Reading a Designed Interface: Single and Paired Changes in a Binder for an Elongation Factor P Domain

The target is an elongation factor P C-terminal domain-containing protein from Candidatus Wolfebacteria.

Target sequence: MLSYNELRPGHFIVYEGSVCEVLEADFLRMQQRKPVMKVKLRDLMSGKVKETSFQQSNELEEAELERMKARFLYENKGEYWFDEAGNPKNRFKFSAQELGGKEQFLKPQTEVTALMFRDAFISVQLPVKMEFKVVMAPPAIRGNTSSGGTKQVEIETGAMINTPLFIEEGDVICVNTETGLYAERVEKA

Starting sequence of the binder, an 87-residue minibinder: GNKEELIEVLRKLKEITENPNDTDEALELQEELYAIEGVDLEILIKISQAFTAFMQMMGTMKDEEEKEKARKEIIEAIEDLIKELQQ

Computed backbone of the complex, before any changes:
Amino acid sequence: MLSYNELRPGHFIVYEGSVCEVLEADFLRMQQRKPVMKVKLRDLMSGKVKETSFQQSNELEEAELERMKARFLYENKGEYWFDEAGNPKNRFKFSAQELGGKEQFLKPQTEVTALMFRDAFISVQLPVKMEFKVVMAPPAIRGNTSSGGTKQVEIETGAMINTPLFIEEGDVICVNTETGLYAERVEKA
Amino acid sequence: GNKEELIEVLRKLKEITENPNDTDEALELQEELYAIEGVDLEILIKISQAFTAFMQMMGTMKDEEEKEKARKEIIEAIEDLIKELQQ
Repeated sequence: MLSYNELRPGHFIVYEGSVCEVLEADFLRMQQRKPVMKVKLRDLMSGKVKETSFQQSNELEEAELERMKARFLYENKGEYWFDEAGNPKNRFKFSAQELGGKEQFLKPQTEVTALMFRDAFISVQLPVKMEFKVVMAPPAIRGNTSSGGTKQVEIETGAMINTPLFIEEGDVICVNTETGLYAERVEKA
Repeated sequence: GNKEELIEVLRKLKEITENPNDTDEALELQEELYAIEGVDLEILIKISQAFTAFMQMMGTMKDEEEKEKARKEIIEAIEDLIKELQQ
């Protein structure tokens, strides 16, 4: 049982009969009004994102999840396939919508934790930090402040990551897969 | 046993890999693999890896030289597995 002000991104709750992932949670206290927790939820059964708010009077049920080691195999026709580690017959899939941007960091054999609710696969959790080879890095453009002193590079999965200007093609970088943010350079080309 | 069934799956995957068209044939063949009972887990993992490599070649690789290298490696792995099963 969660209090409304304990909600954080990454929590799973039962909301209106569905398991939902909390994507954003902002606690708001306004003068002369009861505090609210504004949240952005992804309904894992429908793939839809919705915004709502909770107050102290709301009862919140955290979804009780089971965890299983799994691996990413491949994407085919919009379906991202995984199997249970050590058991290739136990396979499951998600669409890109259901993965909610996590698919940008999946490379062959990525180890993940599959999350299960009442015997259904509902999500996967990637390692928080993963290393990627930079496959395209534009030249740094000095004096252009539109980028805020960063540039976008393409990593081996095709994802675009904002990085410091010194990152070049062939570097290996560490990315936080929960935030999508550059963490550090692991290896220089 | 199931050696002959496994070898037949591998031969079909080799044919598909020699003349790749799309992924549908490989996916149907993978269903046939998983329907075979009593397969040793280590062998099942190795054969499943060949299917995964084919799917990755078809879906991810854009460079024709890279795809050709992957195709040859998949075929070699399949041939090695057939030899292992025939011993």

Nobody has measured binding for these proteins; every structure and every effect described here was computed by a structure prediction model.

1. The first variant carried two changes on binder helix 3: leucine 44 to aspartate and glutamine 56 to methionine. In the starting design, Leu44 lay against target residues Pro88 and Lys89, while the Gln56 side chain hydrogen-bonded to the backbone of Leu73 and rested on Pro108. The predicted effect of the pair was strongly unfavorable for binding, so the starting design remained the current lead. Asp44 still touched Pro88 and Lys89 and added a salt bridge with Lys89; Met56 kept Pro108 but lost the hydrogen bond. A likely reason is that a charged side chain is a poor substitute for leucine against proline, though the pair cannot be separated.

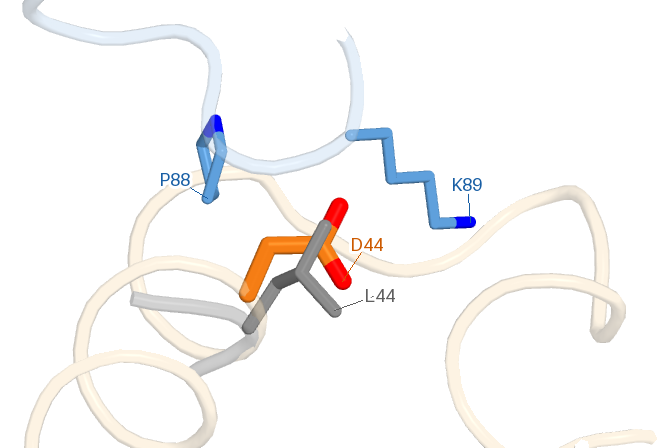
Leucine 44 to aspartate, with the old binder side chain in gray, the new one in orange, and target residues Pro88 and Lys89 in blue. The close-ups each come from a single predicted structure, whose polar contacts are dashed; the text counts only contacts that most of the models share.

2. The next variant changed only glutamine 56 to valine, on helix 3. As before, Gln56 hydrogen-bonded to the backbone of target Leu73 and sat against Pro108. When the change was modeled, the complex with the target was predicted to be stabilized, and the variant became the current lead, with Val56 carried forward. Val56 gave up the hydrogen bond but kept its contact with Pro108, and binder Ile45 gained contact with Gly86. Presumably a compact, nonpolar side chain suits the nonpolar proline better than a polar amide does.

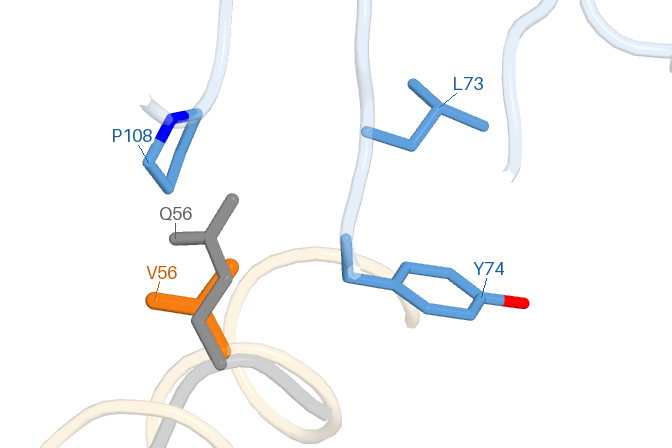
Glutamine 56 to valine, near target residues Leu73, Tyr74 and Pro108.

3. Two changes were made together: threonine 23 to serine on helix 2 and threonine 52 to leucine on helix 3. Thr23 hydrogen-bonded to target Asn76, and Thr52 lay against Leu73. Toward the target, this variant was predicted to be much the weaker binder, and the current lead stood. Ser23 kept only marginal contact with Asn76, whereas Leu52 touched both Leu73 and Gln109. The whole pose shifted, and elsewhere Gln30 lost its hydrogen bond to Arg91 and Met55 its contact with Asn76. The larger Leu52 may have forced the shift, but the loss at position 23 could equally have contributed.

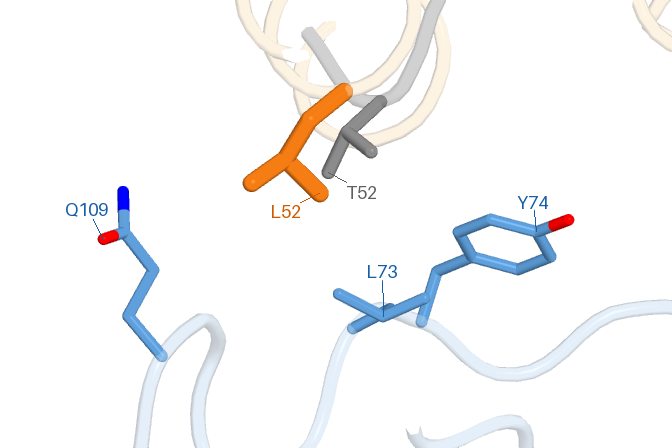
Threonine 52 to leucine, near target residues Leu73, Tyr74 and Gln109.

4. This variant paired leucine 44 to methionine with methionine 55 to leucine, both on helix 3. Leu44 covered target Pro88 and Lys89; Met55 rested on Tyr74 and Asn76. It was predicted to be a far weaker hit than the current lead, which was kept. The model did not settle on a reliable placement for the binder, so no new contacts can be described. Both changes swap one nonpolar side chain for another, so polarity is not the explanation; shape may be, but the contacts cannot show it.

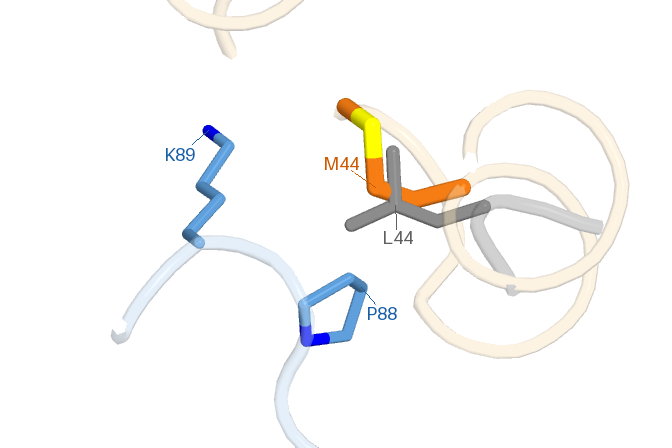
Leucine 44 to methionine, near target residues Pro88 and Lys89.

5. Here aspartate 63 became serine. Asp63 lies in a loop of the binder and had no steady contact with the target. The predicted binding call for this change was essentially no change, and the current lead kept its aspartate. Ser63 made no steady contact either. Removing a negative charge so far from the interface probably had little to act on.

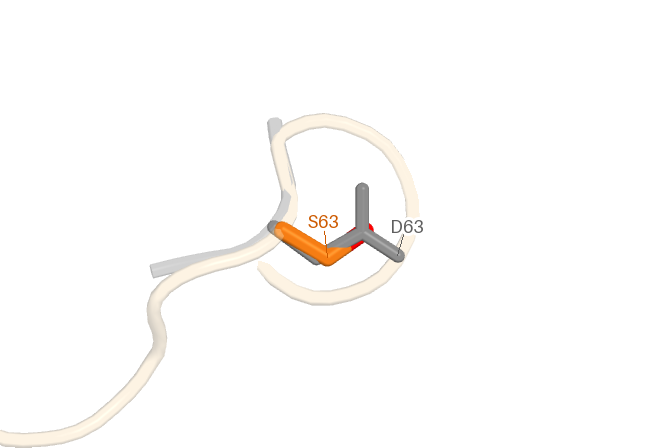
Aspartate 63 to serine, with no target residue close enough to be drawn.

6. Threonine 23 to leucine, on helix 2, was combined with leucine 44 to arginine, on helix 3. Thr23 supplied the hydrogen bond to target Asn76, and Leu44 the nonpolar contact with Pro88 and Lys89. The predicted effect was strongly unfavorable for binding, and the current lead was retained. No dependable pose emerged from the model. Leucine cannot make a side-chain hydrogen bond to Asn76, and arginine would bring positive charge close to Lys89; either could be the cause, or both.

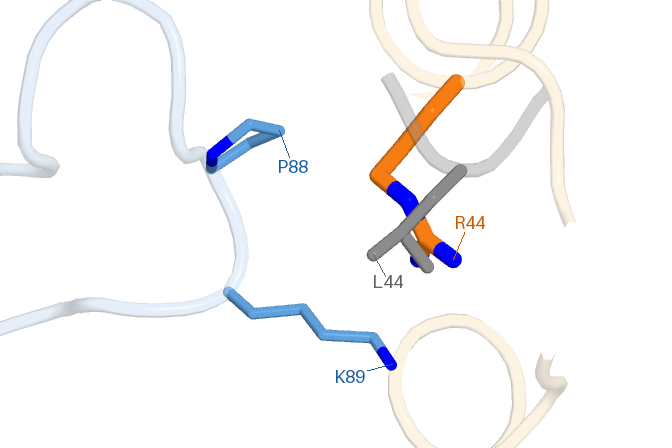
Leucine 44 to arginine, near target residues Pro88 and Lys89.

7. Leucine 27 to threonine, on helix 2, came with leucine 41 to phenylalanine, on helix 3. Both leucines were peripheral: Leu27 only grazed target Tyr74 and Asn76, and Leu41 only grazed Gly86 and Pro88. When the pair was modeled, the complex was predicted to be destabilized, and the current lead stayed. Phe41 now lay against Gly86, Asn87 and Pro88, while Thr27 kept only a slight touch on Asn76. Thr23 gained contact with Asn76 and Gln30 a hydrogen bond to Tyr74, but Ile45 lost Gly86. The added contacts do not explain the decline; the smaller, more polar Thr27 is one possible cause.

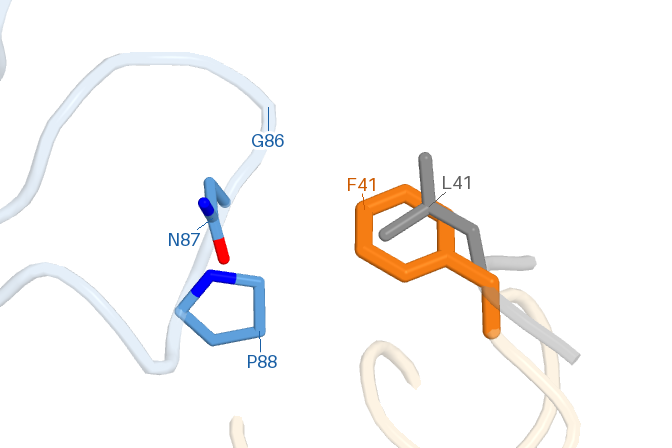
Leucine 41 to phenylalanine, near target residues Gly86, Asn87 and Pro88.

8. This variant changed glutamine 30 to glutamate, on helix 2, and leucine 44 to phenylalanine, on helix 3. Gln30 hydrogen-bonded to target Arg91, and Leu44 covered Pro88 and Lys89. Toward the target, it was predicted to be much the weaker binder, and neither change was kept. Glu30 formed a salt bridge with Arg91 and a hydrogen bond to Tyr74, and Phe44 still touched Pro88 and Lys89. Leu27 gained Tyr74, Leu41 gained Pro88, and Tyr34 gained a hydrogen bond to Arg91. However, Tyr34 lost its contact with Pro88 and its backbone hydrogen bond to Lys89, and Ile45 lost Gly86. The bulk of Phe44 may have disturbed these neighbors, but the paired change leaves this uncertain.

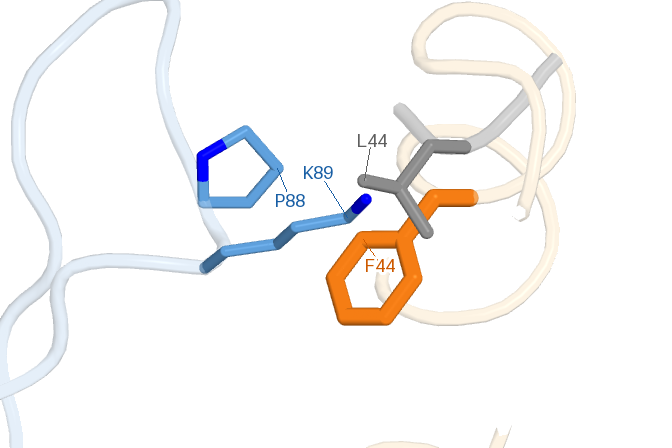
Leucine 44 to phenylalanine, near target residues Pro88 and Lys89.

9. Leucine 41 to histidine was tried alone on helix 3. Leu41 only skimmed target Gly86 and Pro88. The variant was predicted to be a hit comparable to the current lead, which was left as it was. The His41 side chain hydrogen-bonded to the backbone of Gly86, while Tyr34 lost its contact with Pro88 and Ile45 its contact with Gly86. The new polar contact and the lost nonpolar ones may roughly have cancelled.

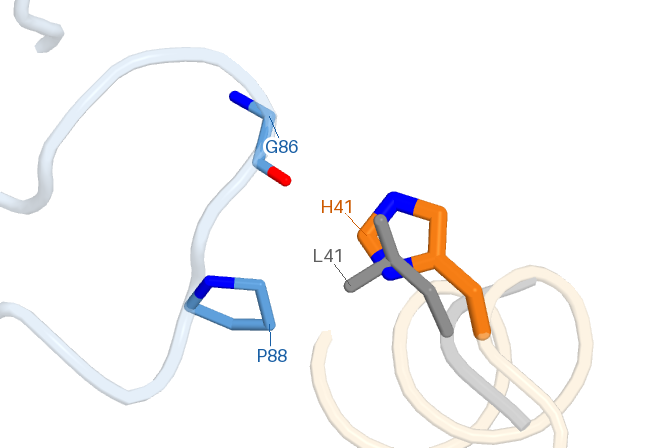
Leucine 41 to histidine, near target residues Gly86 and Pro88.

10. Threonine 23 to tyrosine was a single change on helix 2, at the residue that hydrogen-bonded to target Asn76. The predicted binding call was a large loss, and Thr23 remained in the current lead. The model gave no trustworthy position for the changed binder. Tyrosine also carries a hydroxyl, so the likelier problem is its much greater size.

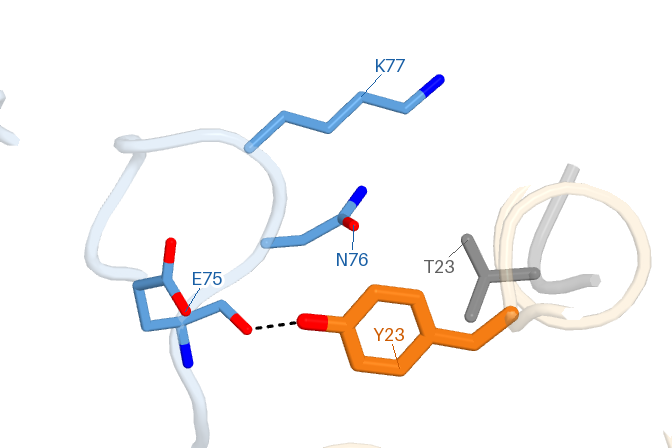
Threonine 23 to tyrosine, near target residues Glu75, Asn76 and Lys77.

11. Isoleucine 36 to valine, in a loop, was paired with leucine 44 to isoleucine, on helix 3. Ile36 had slight contact with target Lys89, and Leu44 covered Pro88 and Lys89. The predicted effect was strongly unfavorable for binding, so the current lead was unchanged. Val36 touched Lys89 as lightly as before, but Ile44 made only faint contact with Pro88, and Gln30 lost its hydrogen bond to Arg91. Isoleucine is as nonpolar as leucine but branches differently, so shape at position 44 is a plausible, unproven reason.

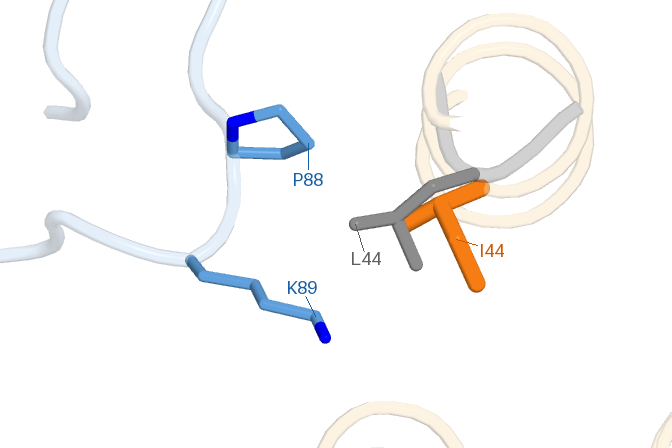
Leucine 44 to isoleucine, near target residues Pro88 and Lys89.

12. Two helix 3 residues changed together: isoleucine 45 to valine and valine 56 to arginine. Ile45 lay against target Gly86 and Pro88, and Val56 against Pro108. When the pair was modeled, the complex was predicted to be severely destabilized, and the current lead kept both residues. No credible pose was obtained. Arginine places a long, charged side chain where a small nonpolar one had met proline, which is the likelier difficulty, though the loss of bulk at position 45 cannot be excluded.

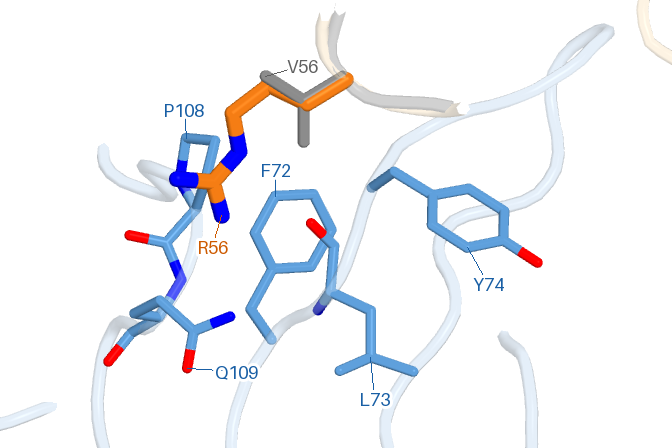
Valine 56 to arginine, laid onto the earlier design's pose, near target residues Phe72, Leu73, Tyr74, Pro108 and Gln109.

13. On helix 2, leucine 27 to methionine was combined with glutamine 30 to leucine. Leu27 only brushed target Tyr74 and Asn76, and Gln30 hydrogen-bonded to Arg91. Toward the target, this variant was predicted to be the stronger binder; it became the current lead, and both changes were carried forward. Met27 lay against Tyr74 and Trp81, Leu30 traded the hydrogen bond for nonpolar contact with Arg91, and Thr52 gained Tyr74. Methionine's longer nonpolar side chain probably suits the two aromatic residues, but the pair shares the credit.

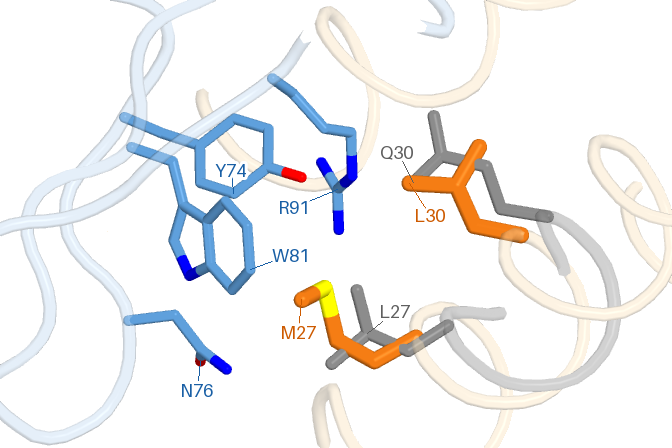
Leucine 27 to methionine and glutamine 30 to leucine, near target residues Tyr74, Asn76, Trp81 and Arg91.

14. Isoleucine 36 to threonine was a single change in the loop, where the backbone of Ile36 hydrogen-bonded to target Lys89. The variant was predicted to be a weaker hit than the current lead, so Ile36 stayed. Thr36 kept the backbone hydrogen bond, and Glu31 gained a salt bridge with Arg91, while Thr52 lost Tyr74. These contacts do not clearly account for the decline; the loss of nonpolar surface at position 36 may play a part.

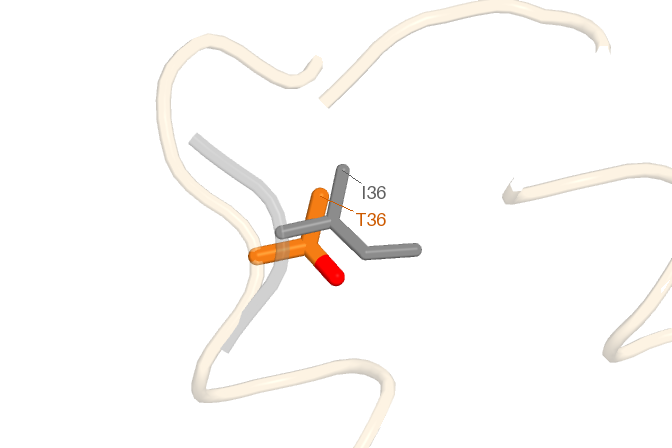
Isoleucine 36 to threonine, with no target residue close enough to be drawn.

15. Tyrosine 34 to methionine, on helix 2, altered a residue that lay against target Pro88, Lys89 and Arg91 and whose backbone hydrogen-bonded to Lys89. The predicted binding call was a large loss, and Tyr34 was retained. The model produced no reliable pose. Methionine is nonpolar and fairly long but lacks an aromatic ring, which probably matters beside proline and two positively charged residues.

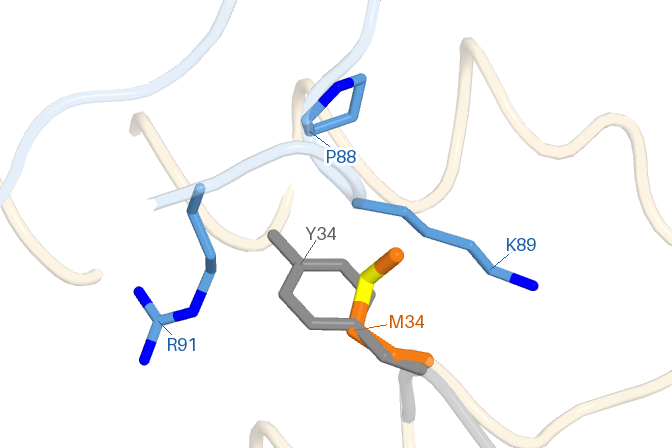
Tyrosine 34 to methionine, laid onto the earlier design's pose, near target residues Pro88, Lys89 and Arg91.

The overall best was therefore the variant from paragraph 13, which differs from the starting design by methionine 27, leucine 30 and valine 56. It was predicted to bind far better than the starting design, with a confidently modeled interface.

Final binder sequence: GNKEELIEVLRKLKEITENPNDTDEAMELLEELYAIEGVDLEILIKISQAFTAFMVMMGTMKDEEEKEKARKEIIEAIEDLIKELQQ

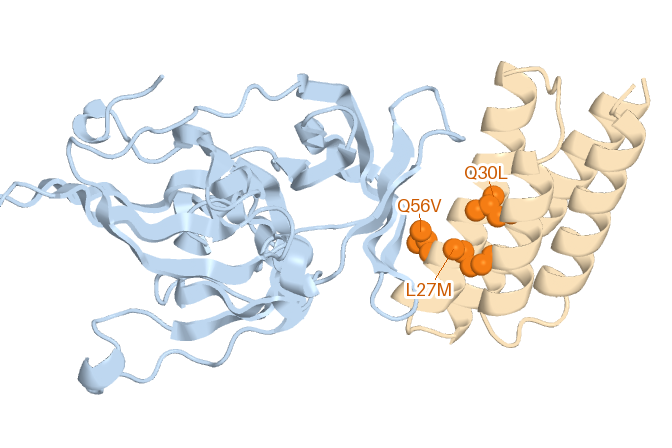
The whole final complex, with the target in pale blue, the binder in pale orange, and the side chains that differ from the start as orange spheres.

What the predictions favor for this target is a mostly nonpolar face on two helices, framed by a few polar contacts. Against Pro88 and Lys89, they favor leucine at position 44: aspartate, methionine, arginine, phenylalanine and isoleucine all accompanied large losses, though always beside a second change. They favor tyrosine at 34, where methionine alone was costly. Near Pro108, small, nonpolar valine at 56 was preferred to glutamine; arginine there, in a pair, did badly.

Around Tyr74, Trp81 and Arg91, methionine 27 and leucine 30 were favored together, so their separate worth is unknown. At 23, threonine, with its hydrogen bond to Asn76, is best kept: tyrosine failed alone, and serine and leucine failed in pairs. Isoleucine was preferred to threonine at 36. Position 41 tolerated histidine, and 63, away from the interface, tolerated serine.

The things to avoid are charge or altered shape at 44, bulk at 23, and the assumption that more contacts mean better binding. Several variants gained a salt bridge or a hydrogen bond and were still predicted to be weaker.